# Varying a nanobody against RsfS, one step at a time

A tryptophan sits on a strand of the ribosomal silencing factor RsfS, offering its broad ring to a binding partner. The same site includes a cluster of charged side chains, a few helical residues and a loop of alternating prolines and leucines. Here we follow a ranked series of nanobody variants against that surface. The structures and outcomes all come from computation, and nothing has been measured at the bench.

Target sequence: MTATQHARDILQIAAAAADARSGTDIVALDVSGPLPLTDAFLLVSGRVERTVIAIASEVEDRLNEAGIRTLRREGKSEGRWVLLDFGDLVVHVFHEEDRMYYGLERLWKDCPVLPVAVPEHAE

Starting nanobody: QLQLVESGGGLVQAGGSLRLSCTASGSVYQMGWFRQGPGKEREFVASIYWENGSTYYVDSVKGRFTISRDNAKNTLYLQMNSLKSEDTAVYYCAAEELRGPTWTYHWGKGTRVTVSS

Backbone model:
């Protein structure tokens, strides 16, 4: 299976929100092949705990404003790994150390990367 | 490793009812039912978030099928009422498991439902 257009549309909103709050290493994966009930992951890193929390809040706020409700949330108060489940899309916001430790991209390396448009920042 | 054991399939006349069950051997995040009819691709039927009980259905079964769970028995159910011939399929239980940020998935072997005219 491939990710629905709906999942791709909400993914773009989520990626833009994450970028607006200094999210880094923003990667989207089409996990609809192996996962029966989930179409896409968005992975985002924040440098410190407060940034992780701010990214998660912004993503949730922007999606809720677009009519996309949060179905499940975990981990927000710790700022190390925040899970935001919107149904077709699951957003993972990691402290950058935890991003490296868990290495989710390696677990899903055979899944297609989904294009997301975020402004390229100066090198 | 999480295992899923389905039961409850069978032969039923159109308009009749069946109840499918799927018992999970461990913790789950979300479970659901899929079906594959003759010559068709596997399609989503219904799902339920395990912690809060929120449910989702494909349009063709709304009002006829009810997904539910029994936390104490760690068992997923699908109550199928007003069955139609197009509901004939192998029905599969599926689960997603969350171990920290690590996501795994599991499929049952399926249970056959045949709806006769």
């Amino acid at each position: 299976m491939t990710a629905t257009q709906h999942a791709r549309d909400i993914l773009q909103i989520a990626a833009a929100a994450a970028d607006a709050r200094s999210g880094t290493d923003i990667v989207a994966l089409d996990v609809s092949g192996p996962l029966p009930l989930t179409d896409a992951f968005l992975l985002v890193s924040g440098r410190v705990e407060r940034t992780v929390i701010a990214i998660a809040s912004e993503v949730e706020d922007r999606l809720n404003e677009a009519g996309i409700r949060t179905l499940r949330r975990e981990g927000k108060s710790e700022g190390r790994w925040v899970l935001l489940d919107f149904g077709d899309l699951v957003v993972h916001v990691f402290h950058e150390e935890d991003r490296m430790y868990y290495g989710l991209e390696r677990l899903w390396k055979d899944c297609p990367v989904l294009p997301v448009a975020v402004p390229e920042h100066a090198e | 490793q999480l295992q899923l054991v389905e039961s409850g399939g069978g032969l039923v006349q159109a308009g009749g009812s069946l109840r499918l069950s799927c018992t999970a051997s461990g913790s789950v995040y979300q479970m659901g039912w899929f079906r594959q009819g003759p010559g068709k691709e596997r399609e989503f039927v219904a799902s339920i978030y395990w912690e809060n009980g929120s449910t989702y259905y494909v349009d063709s079964v709304k009002g006829r099928f009810t997904i539910s769970r029994d936390n104490a028995k760690n068992t997923l159910y699908l109550q199928m009422n007003s069955l139609k011939s197009e509901d004939t399929a192998v029905y599969y239980c599926a689960a997603e498991e969350l171990r920290g940020p690590t996501w795994t998935y599991h499929w049952g072997k399926g249970t056959r439902v045949t709806v006769s005219s």

In the starting model, the nanobody meets the target's loop at Pro34 to Leu37, its charged strand residues Arg72, Glu74 and Asp85, and that tryptophan, Trp81. Numbering runs sequentially along each chain and follows no antibody scheme. At each step, a script mutates the best nanobody so far, called the working design.

## Step 1: Tyr29Arg and Pro101Met

Tyr29Arg with Pro101Met ranks far worse than the start. The nanobody's Tyr29 lies against the target's Arg72 and Leu83 and hydrogen-bonds to its Asp85, while Pro101 rests on the target's aromatic Trp81, Phe94 and Tyr102. The variant cannot be placed reliably. Repulsion between the arginines is plausible, but either mutation could be responsible.

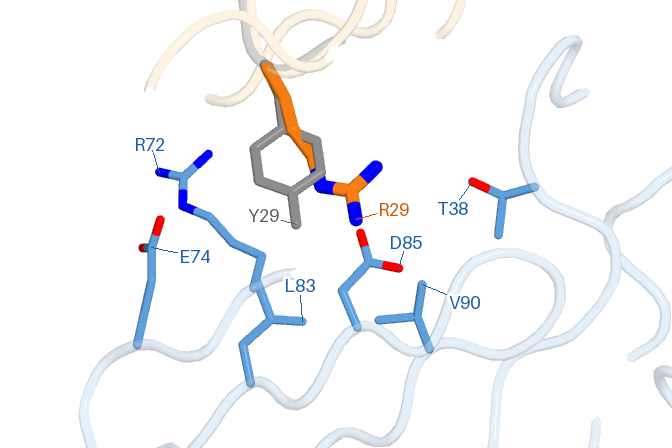
Tyr29Arg overlaid on the earlier pose near target Arg72, Leu83 and Asp85, with the old side chain gray, the new one orange and target residues blue. Throughout, dashed lines are the polar contacts of just the one model drawn; the text counts only contacts that most of the models share.

## Step 2: Tyr29Asn, Ala95Met and Pro101Arg

Together, Tyr29Asn, Ala95Met and Pro101Arg are expected to hurt badly, and the binding geometry becomes uncertain. Asparagine may be too short to reach target Asp85, methionine adds bulk where alanine only grazes target Pro36, and arginine brings a long, charged chain to the aromatic patch.

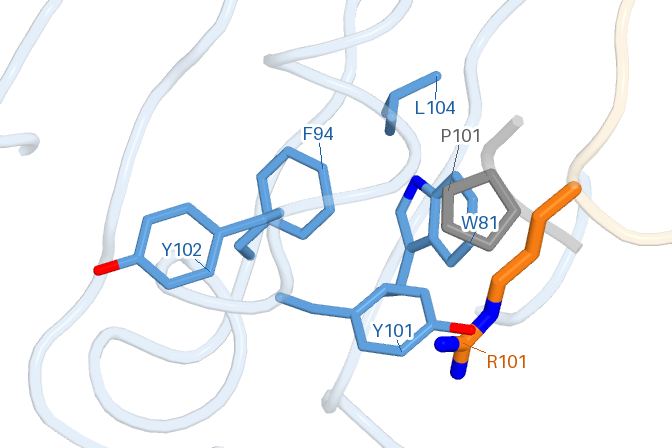
Pro101Arg beside target Trp81, Phe94 and Tyr102.

## Step 3: Tyr105Lys

With Tyr105Lys alone, predicted binding is greatly reduced. The tyrosine ring covers the target's Pro34, Leu35, Pro36 and Trp108. The lysine variant yields no dependable structure, but a positive charge is probably a poor match for such nonpolar neighbors.

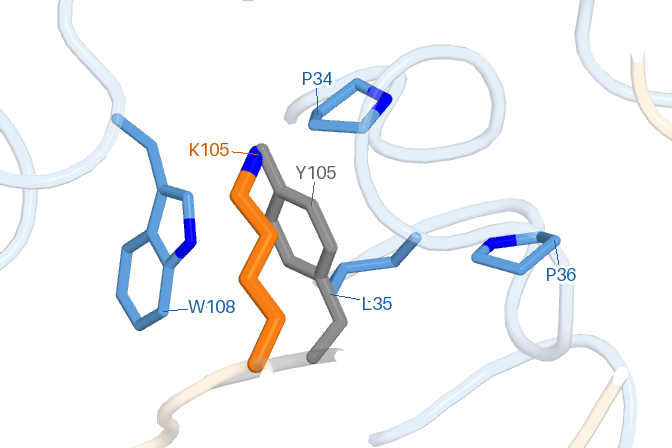
Tyr105Lys with target Pro34, Leu35, Pro36 and Trp108.

## Step 4: Glu96Ile

Glu96Ile underperforms by a wide margin in silico. The glutamate lies along the target's Pro36 and Leu37, hydrogen-bonding to the loop backbone and the side chain of target Thr38. Isoleucine cannot make those bonds, and its branch next to the backbone may fit too awkwardly to compensate. With the variant's placement unresolved, that remains a guess.

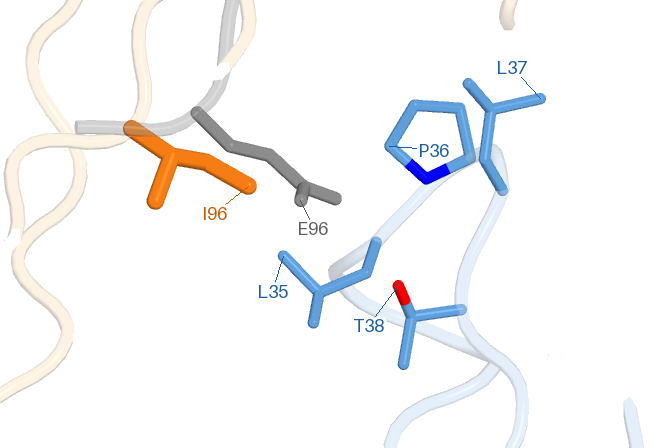
Glu96Ile beside target residues Leu35 to Thr38.

## Step 5: Tyr49Val, Glu51Asp and Gly100Asp

The combination of Tyr49Val, Glu51Asp and Gly100Asp is far inferior by the score. It removes a tyrosine that touches target Leu71 and hydrogen-bonds to target Asp85, shortens the acid paired with target Arg72, and puts a charge near target Trp81. No trustworthy complex emerges, and the effects cannot be separated.

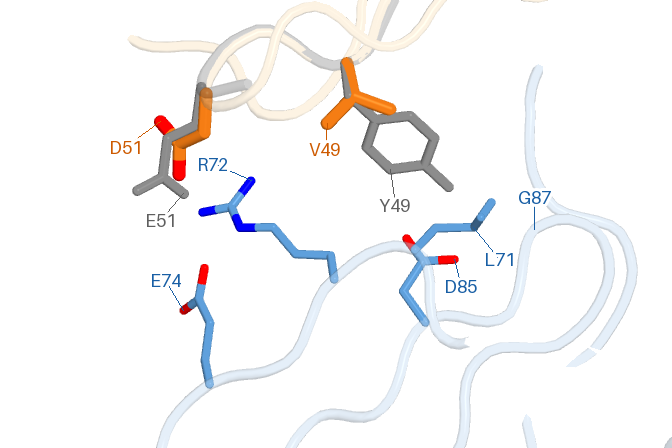
Tyr49Val and Glu51Asp overlaid on the earlier pose near target Leu71, Arg72 and Asp85.

## Step 6: Gly32Met

Gly32Met ranks far worse, so the start remains the working design. The glycine only brushes target Leu37. The variant's position is unclear, but the result suggests there is too little room here for methionine.

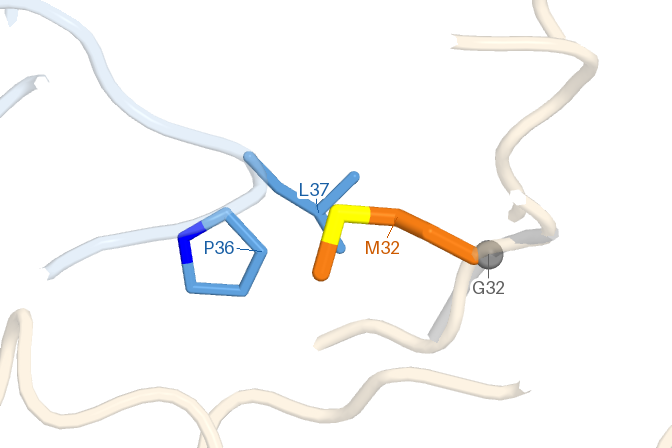
Gly32Met overlaid on the earlier pose beside target Pro36 and Leu37.

## Step 7: Trp103Met and Tyr105Ser

Predicted binding is greatly improved by Trp103Met with Tyr105Ser, and both enter the working design. The tryptophan spans the target's Leu35, Phe41, Leu83, Val90 and His92, of which methionine keeps only Leu35. Serine gives up the tyrosine's broad coverage, but stays against target Pro36 and hydrogen-bonds to the backbone of target Pro34. The nanobody's Leu98 also gains contact with target Glu74.

Smaller side chains may let the nanobody settle more comfortably around the target loop, although neither mutation can be credited alone.

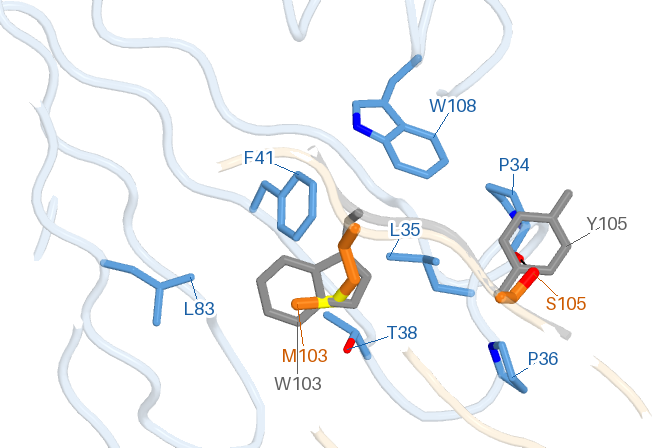
Trp103Met and Tyr105Ser with target Pro34, Leu35, Pro36 and Phe41.

## Step 8: Gln30Tyr, Glu51Asp and Ser105Phe

Against the new working design, Gln30Tyr, Glu51Asp and Ser105Phe rank far worse. The nanobody's Gln30 and Ser105 hydrogen-bond to the target backbone at Leu37 and Pro34, respectively. Large rings could disrupt both bonds, and aspartate shortens the partner of target Arg72, but the model is too uncertain to show what happens.

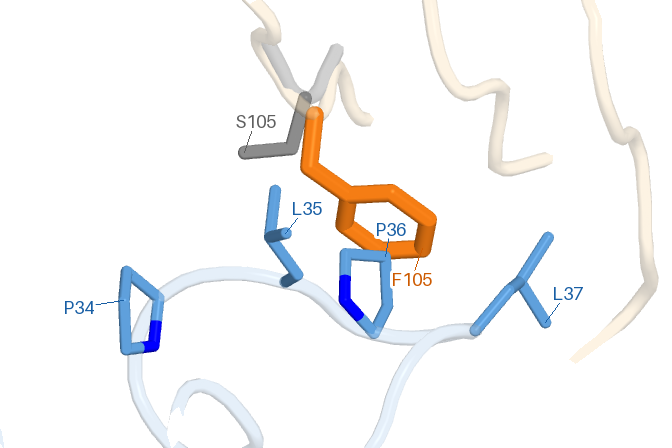
Ser105Phe overlaid on the earlier pose along target Pro34 to Leu37.

## Step 9: Tyr49Arg, Leu98Ile and Ser105Val

Tyr49Arg, Leu98Ile and Ser105Val are expected to hurt severely, and they leave no convincing bound arrangement. Arginine could in principle pair with target Asp85, but it replaces a ring resting on target Leu71. Isoleucine reshapes the side chain touching the target's Glu74 and Leu83, and valine lacks the hydroxyl that bonds to target Pro34.

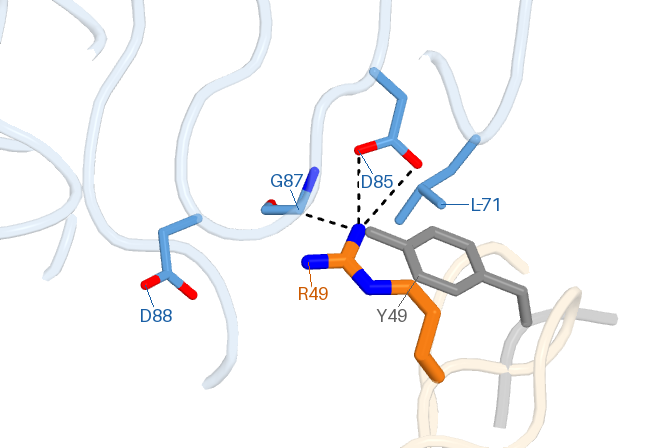
Tyr49Arg near target Leu71, Asp85 and Asp88.

## Step 10: Gly100Glu

Gly100Glu is far inferior by the score. The glutamate presses against target Trp81, which glycine hardly reaches, and the nanobody's Thr102 gains a hydrogen bond to target Trp108. Meanwhile, nanobody Leu98 loses target Leu83. That loss, a partly buried charge or reduced backbone freedom may outweigh the new contacts.

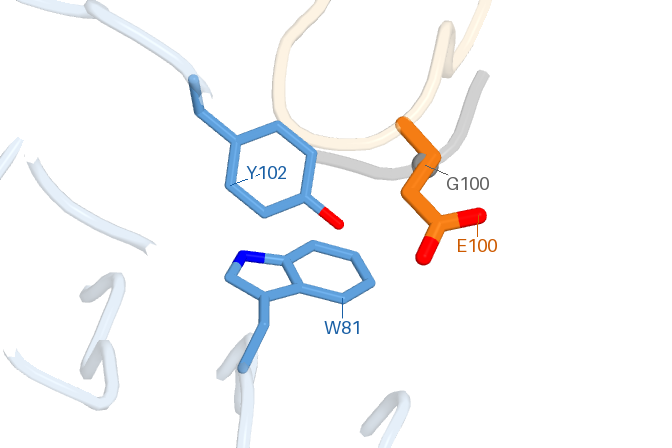
Gly100Glu beside target Trp81 and Tyr102.

## Step 11: Met103Leu

Met103Leu underperforms in silico. Leucine keeps the contact with target Leu35 and adds target Phe41, while the nanobody's Glu96 also reaches that Leu35. These gains do not explain the lower rank. Methionine stays.

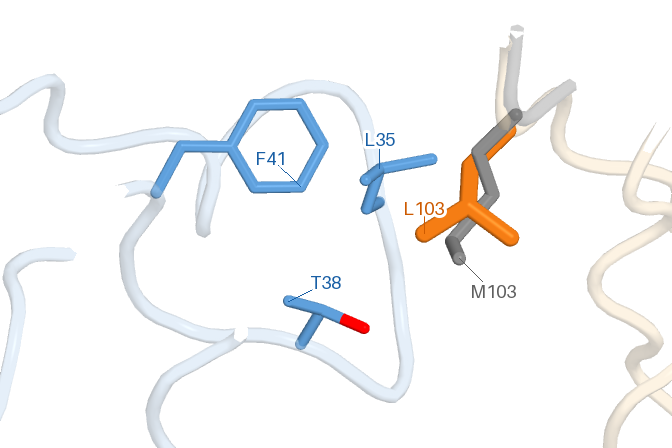
Met103Leu with target Leu35, Thr38 and Phe41.

## Step 12: Gln30Tyr, Glu96Val and Ser105Tyr

Predicted binding is sharply reduced with Gln30Tyr, Glu96Val and Ser105Tyr. Each replaced side chain hydrogen-bonds to the backbone of the target loop. Exchanging them for large rings and a branched valine may spoil the fit, though the variant has no reliable placement to inspect.

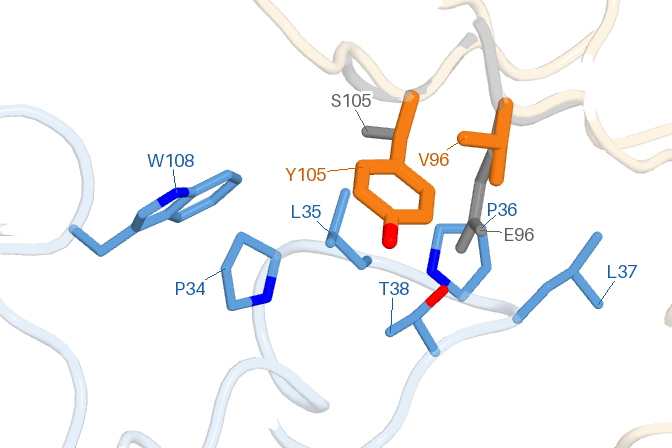
Ser105Tyr and Glu96Val overlaid on the earlier pose near target Pro34 to Thr38 and Trp108.

## Step 13: Tyr49Met, Asn52Ile and Glu96Tyr

The variant with Tyr49Met, Asn52Ile and Glu96Tyr ranks far worse. The first two mutations remove groups that hydrogen-bond to target Asp85 and the backbone of target Leu71. The third brings a ring that may crowd the target loop. How this variant would sit remains unsettled.

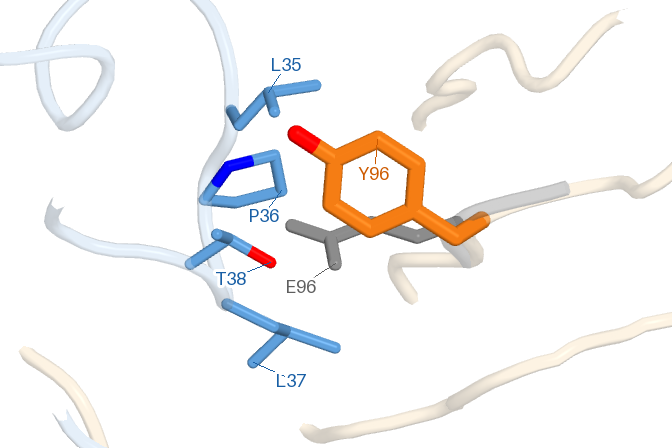
Glu96Tyr overlaid on the earlier pose beside target Leu35 to Thr38.

## Step 14: Glu51Asp

Glu51Asp alone leaves predicted binding essentially unchanged, and the working design keeps glutamate. Aspartate preserves the salt bridge with target Arg72 and no longer sits close to the like charge of target Glu74. Either acid seems to serve, which points to the accompanying mutations as the likelier trouble in steps 5 and 8.

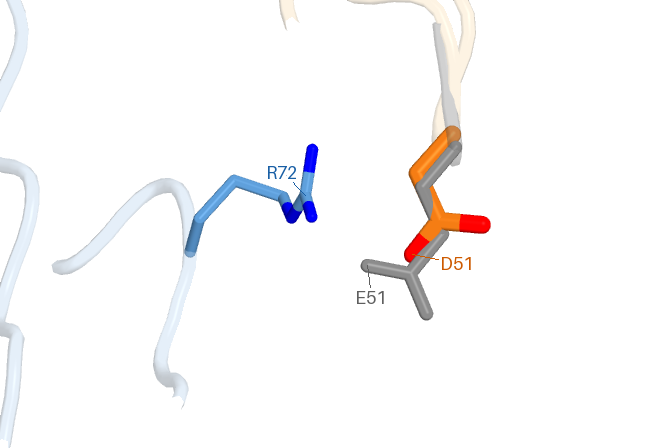
Glu51Asp next to target Arg72.

## Step 15: Gln30Arg, Glu96Ala and Thr104Ser

Gln30Arg, Glu96Ala and Thr104Ser underperform heavily in silico. Arginine retains glutamine's backbone hydrogen bond to target Leu37, and serine, like threonine, only skims target Leu35. Alanine, however, surrenders glutamate's hydrogen bonds and most of its packing. The nanobody's Phe44 and Ala94 also lose the target loop, making Glu96Ala the leading suspect.

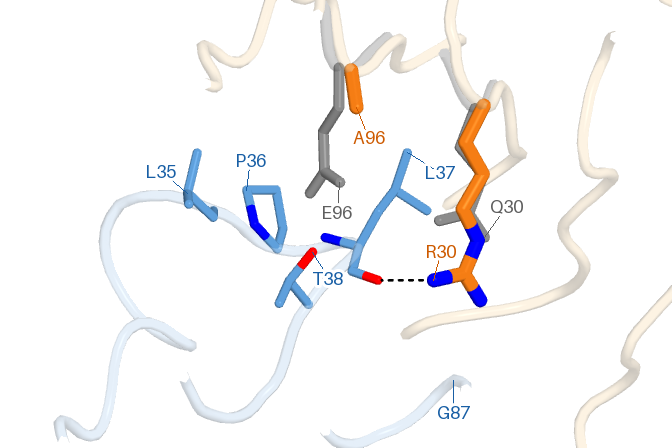
Glu96Ala and Gln30Arg with target Leu35 to Thr38 and Gly87.

## Step 16: Thr102Ile

Thr102Ile is expected to help, and it joins the working design. Threonine makes only glancing contact with the target's helical Leu104 and Leu107, whereas isoleucine rests against that Leu107. Trading a hydroxyl for a larger hydrocarbon group plausibly suits this greasy surface.

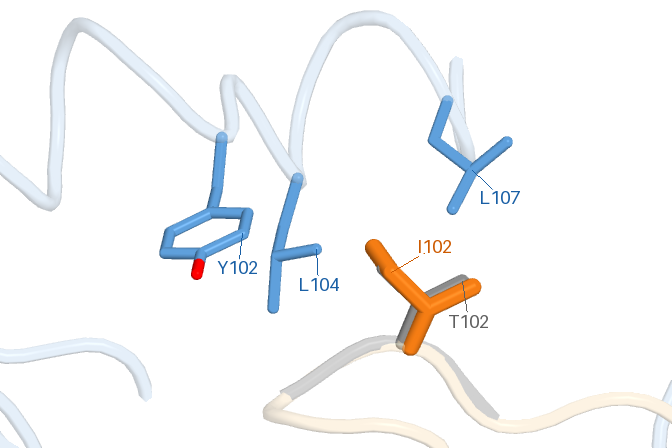
Thr102Ile beside target Tyr102, Leu104 and Leu107.

## Step 17: Val28Thr, Glu51Ser and Glu96Ser

With Val28Thr, Glu51Ser and Glu96Ser, the nanobody is far inferior by the score. Its position 28 has no lasting target contact either way. Its Ser51 trades the salt bridge with target Arg72 for a hydrogen bond, while its Ser96 scarcely reaches target Leu37, which nanobody Phe44 also loses. As in step 15, a small residue at 96 seems to leave the target loop poorly supported.

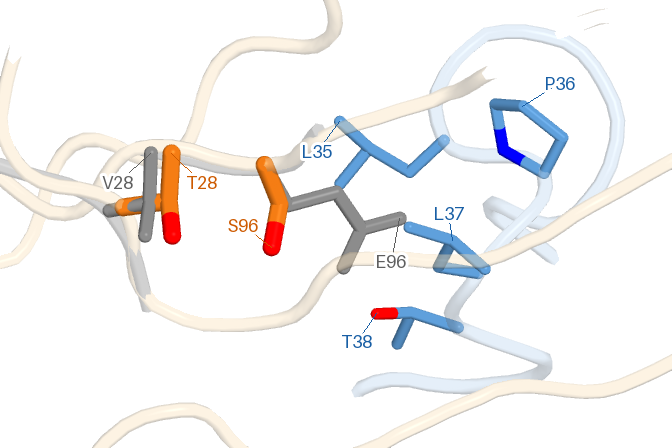
Glu96Ser and Val28Thr, shown with target Leu35 to Thr38.

## Step 18: Tyr29Asn and Gly100Val

Tyr29Asn with Gly100Val ranks far worse. Valine contacts the target's Glu74, Trp81 and Leu83 and bonds through its backbone to that glutamate, and the nanobody's Leu98 and Met103 gain contacts too. But asparagine loses target Asp85, nanobody Glu51 loses its salt bridge, and nanobody Asn52 loses its bond to target Leu71. The new packing apparently cannot make up for the disrupted polar network.

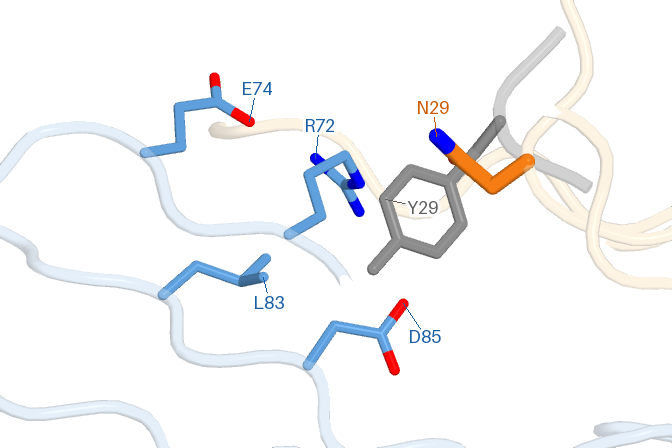
Tyr29Asn near target Arg72, Glu74, Leu83 and Asp85.

## Step 19: Gln30Arg, Asn52Gly and Glu96Leu

Gln30Arg, Asn52Gly and Glu96Leu outperform the working design in silico, and all are kept. Leucine gives up glutamate's hydrogen bonds but lies against the target's Leu35, Pro36 and Leu37. Arginine bonds to the backbone of target Leu37, a residue that glutamine by this stage only touches. Glycine drops the bond to target Leu71, while the nanobody's Tyr49 gains target Arg72 and its Met103 gains target Phe41.

Well-shaped nonpolar packing may therefore substitute for hydrogen bonds at position 96. Leucine branches farther from the backbone than the isoleucine of step 4, but the surrounding sequence differs too, so it cannot take sole credit.

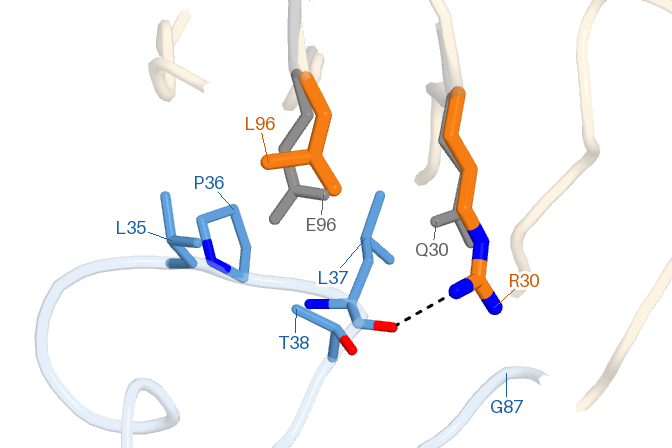
Glu96Leu and Gln30Arg with target Leu35 to Thr38 and Gly87.

## The resulting nanobody

The best design overall is that of step 19, carrying Gln30Arg, Asn52Gly, Glu96Leu, Thr102Ile, Trp103Met and Tyr105Ser. It ranks far better than the start, and its interface is modelled with confidence.

Final nanobody: QLQLVESGGGLVQAGGSLRLSCTASGSVYRMGWFRQGPGKEREFVASIYWEGGSTYYVDSVKGRFTISRDNAKNTLYLQMNSLKSEDTAVYYCAALELRGPIMTSHWGKGTRVTVSS

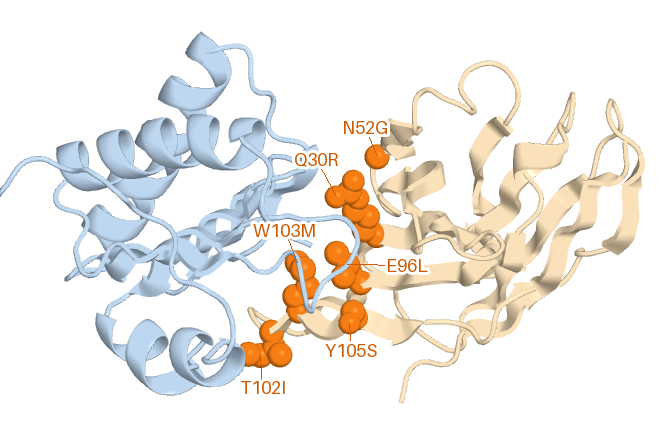
The final complex, with the target pale blue, the nanobody pale orange and side chains that differ from the start as orange spheres.

## What RsfS wants from a binder

Around the target's Pro34 to Leu37 loop, the predictions favor moderately sized nonpolar side chains plus hydrogen bonds to the backbone. The nanobody's Leu96 and Met103 provide packing, supported by its Phe34, Phe44, Ala94 and Trp107, while its Arg30 and Ser105 supply the bonds.

Along the strands, they favor tyrosines at nanobody positions 29 and 49, both bonding to target Asp85, and either acid at 51 to pair with target Arg72. The nanobody's Leu98 meets target Leu83, its compact Pro101 covers the aromatic patch around target Trp81, and its Ile102 extends the nonpolar contact to target Leu107.

Single mutations in the nanobody argue against methionine at 32, isoleucine at 96, glutamate at 100, lysine at 105 and, less strongly, leucine at 103. Combined mutations cast doubt on very small residues at 96, rings at 30 and 105, and replacing the tyrosines at 29 and 49. Several variants gain contacts and still rank worse, so the predictions favor keeping the glycines at 32 and 100 and choosing side chains for their fit to the surface.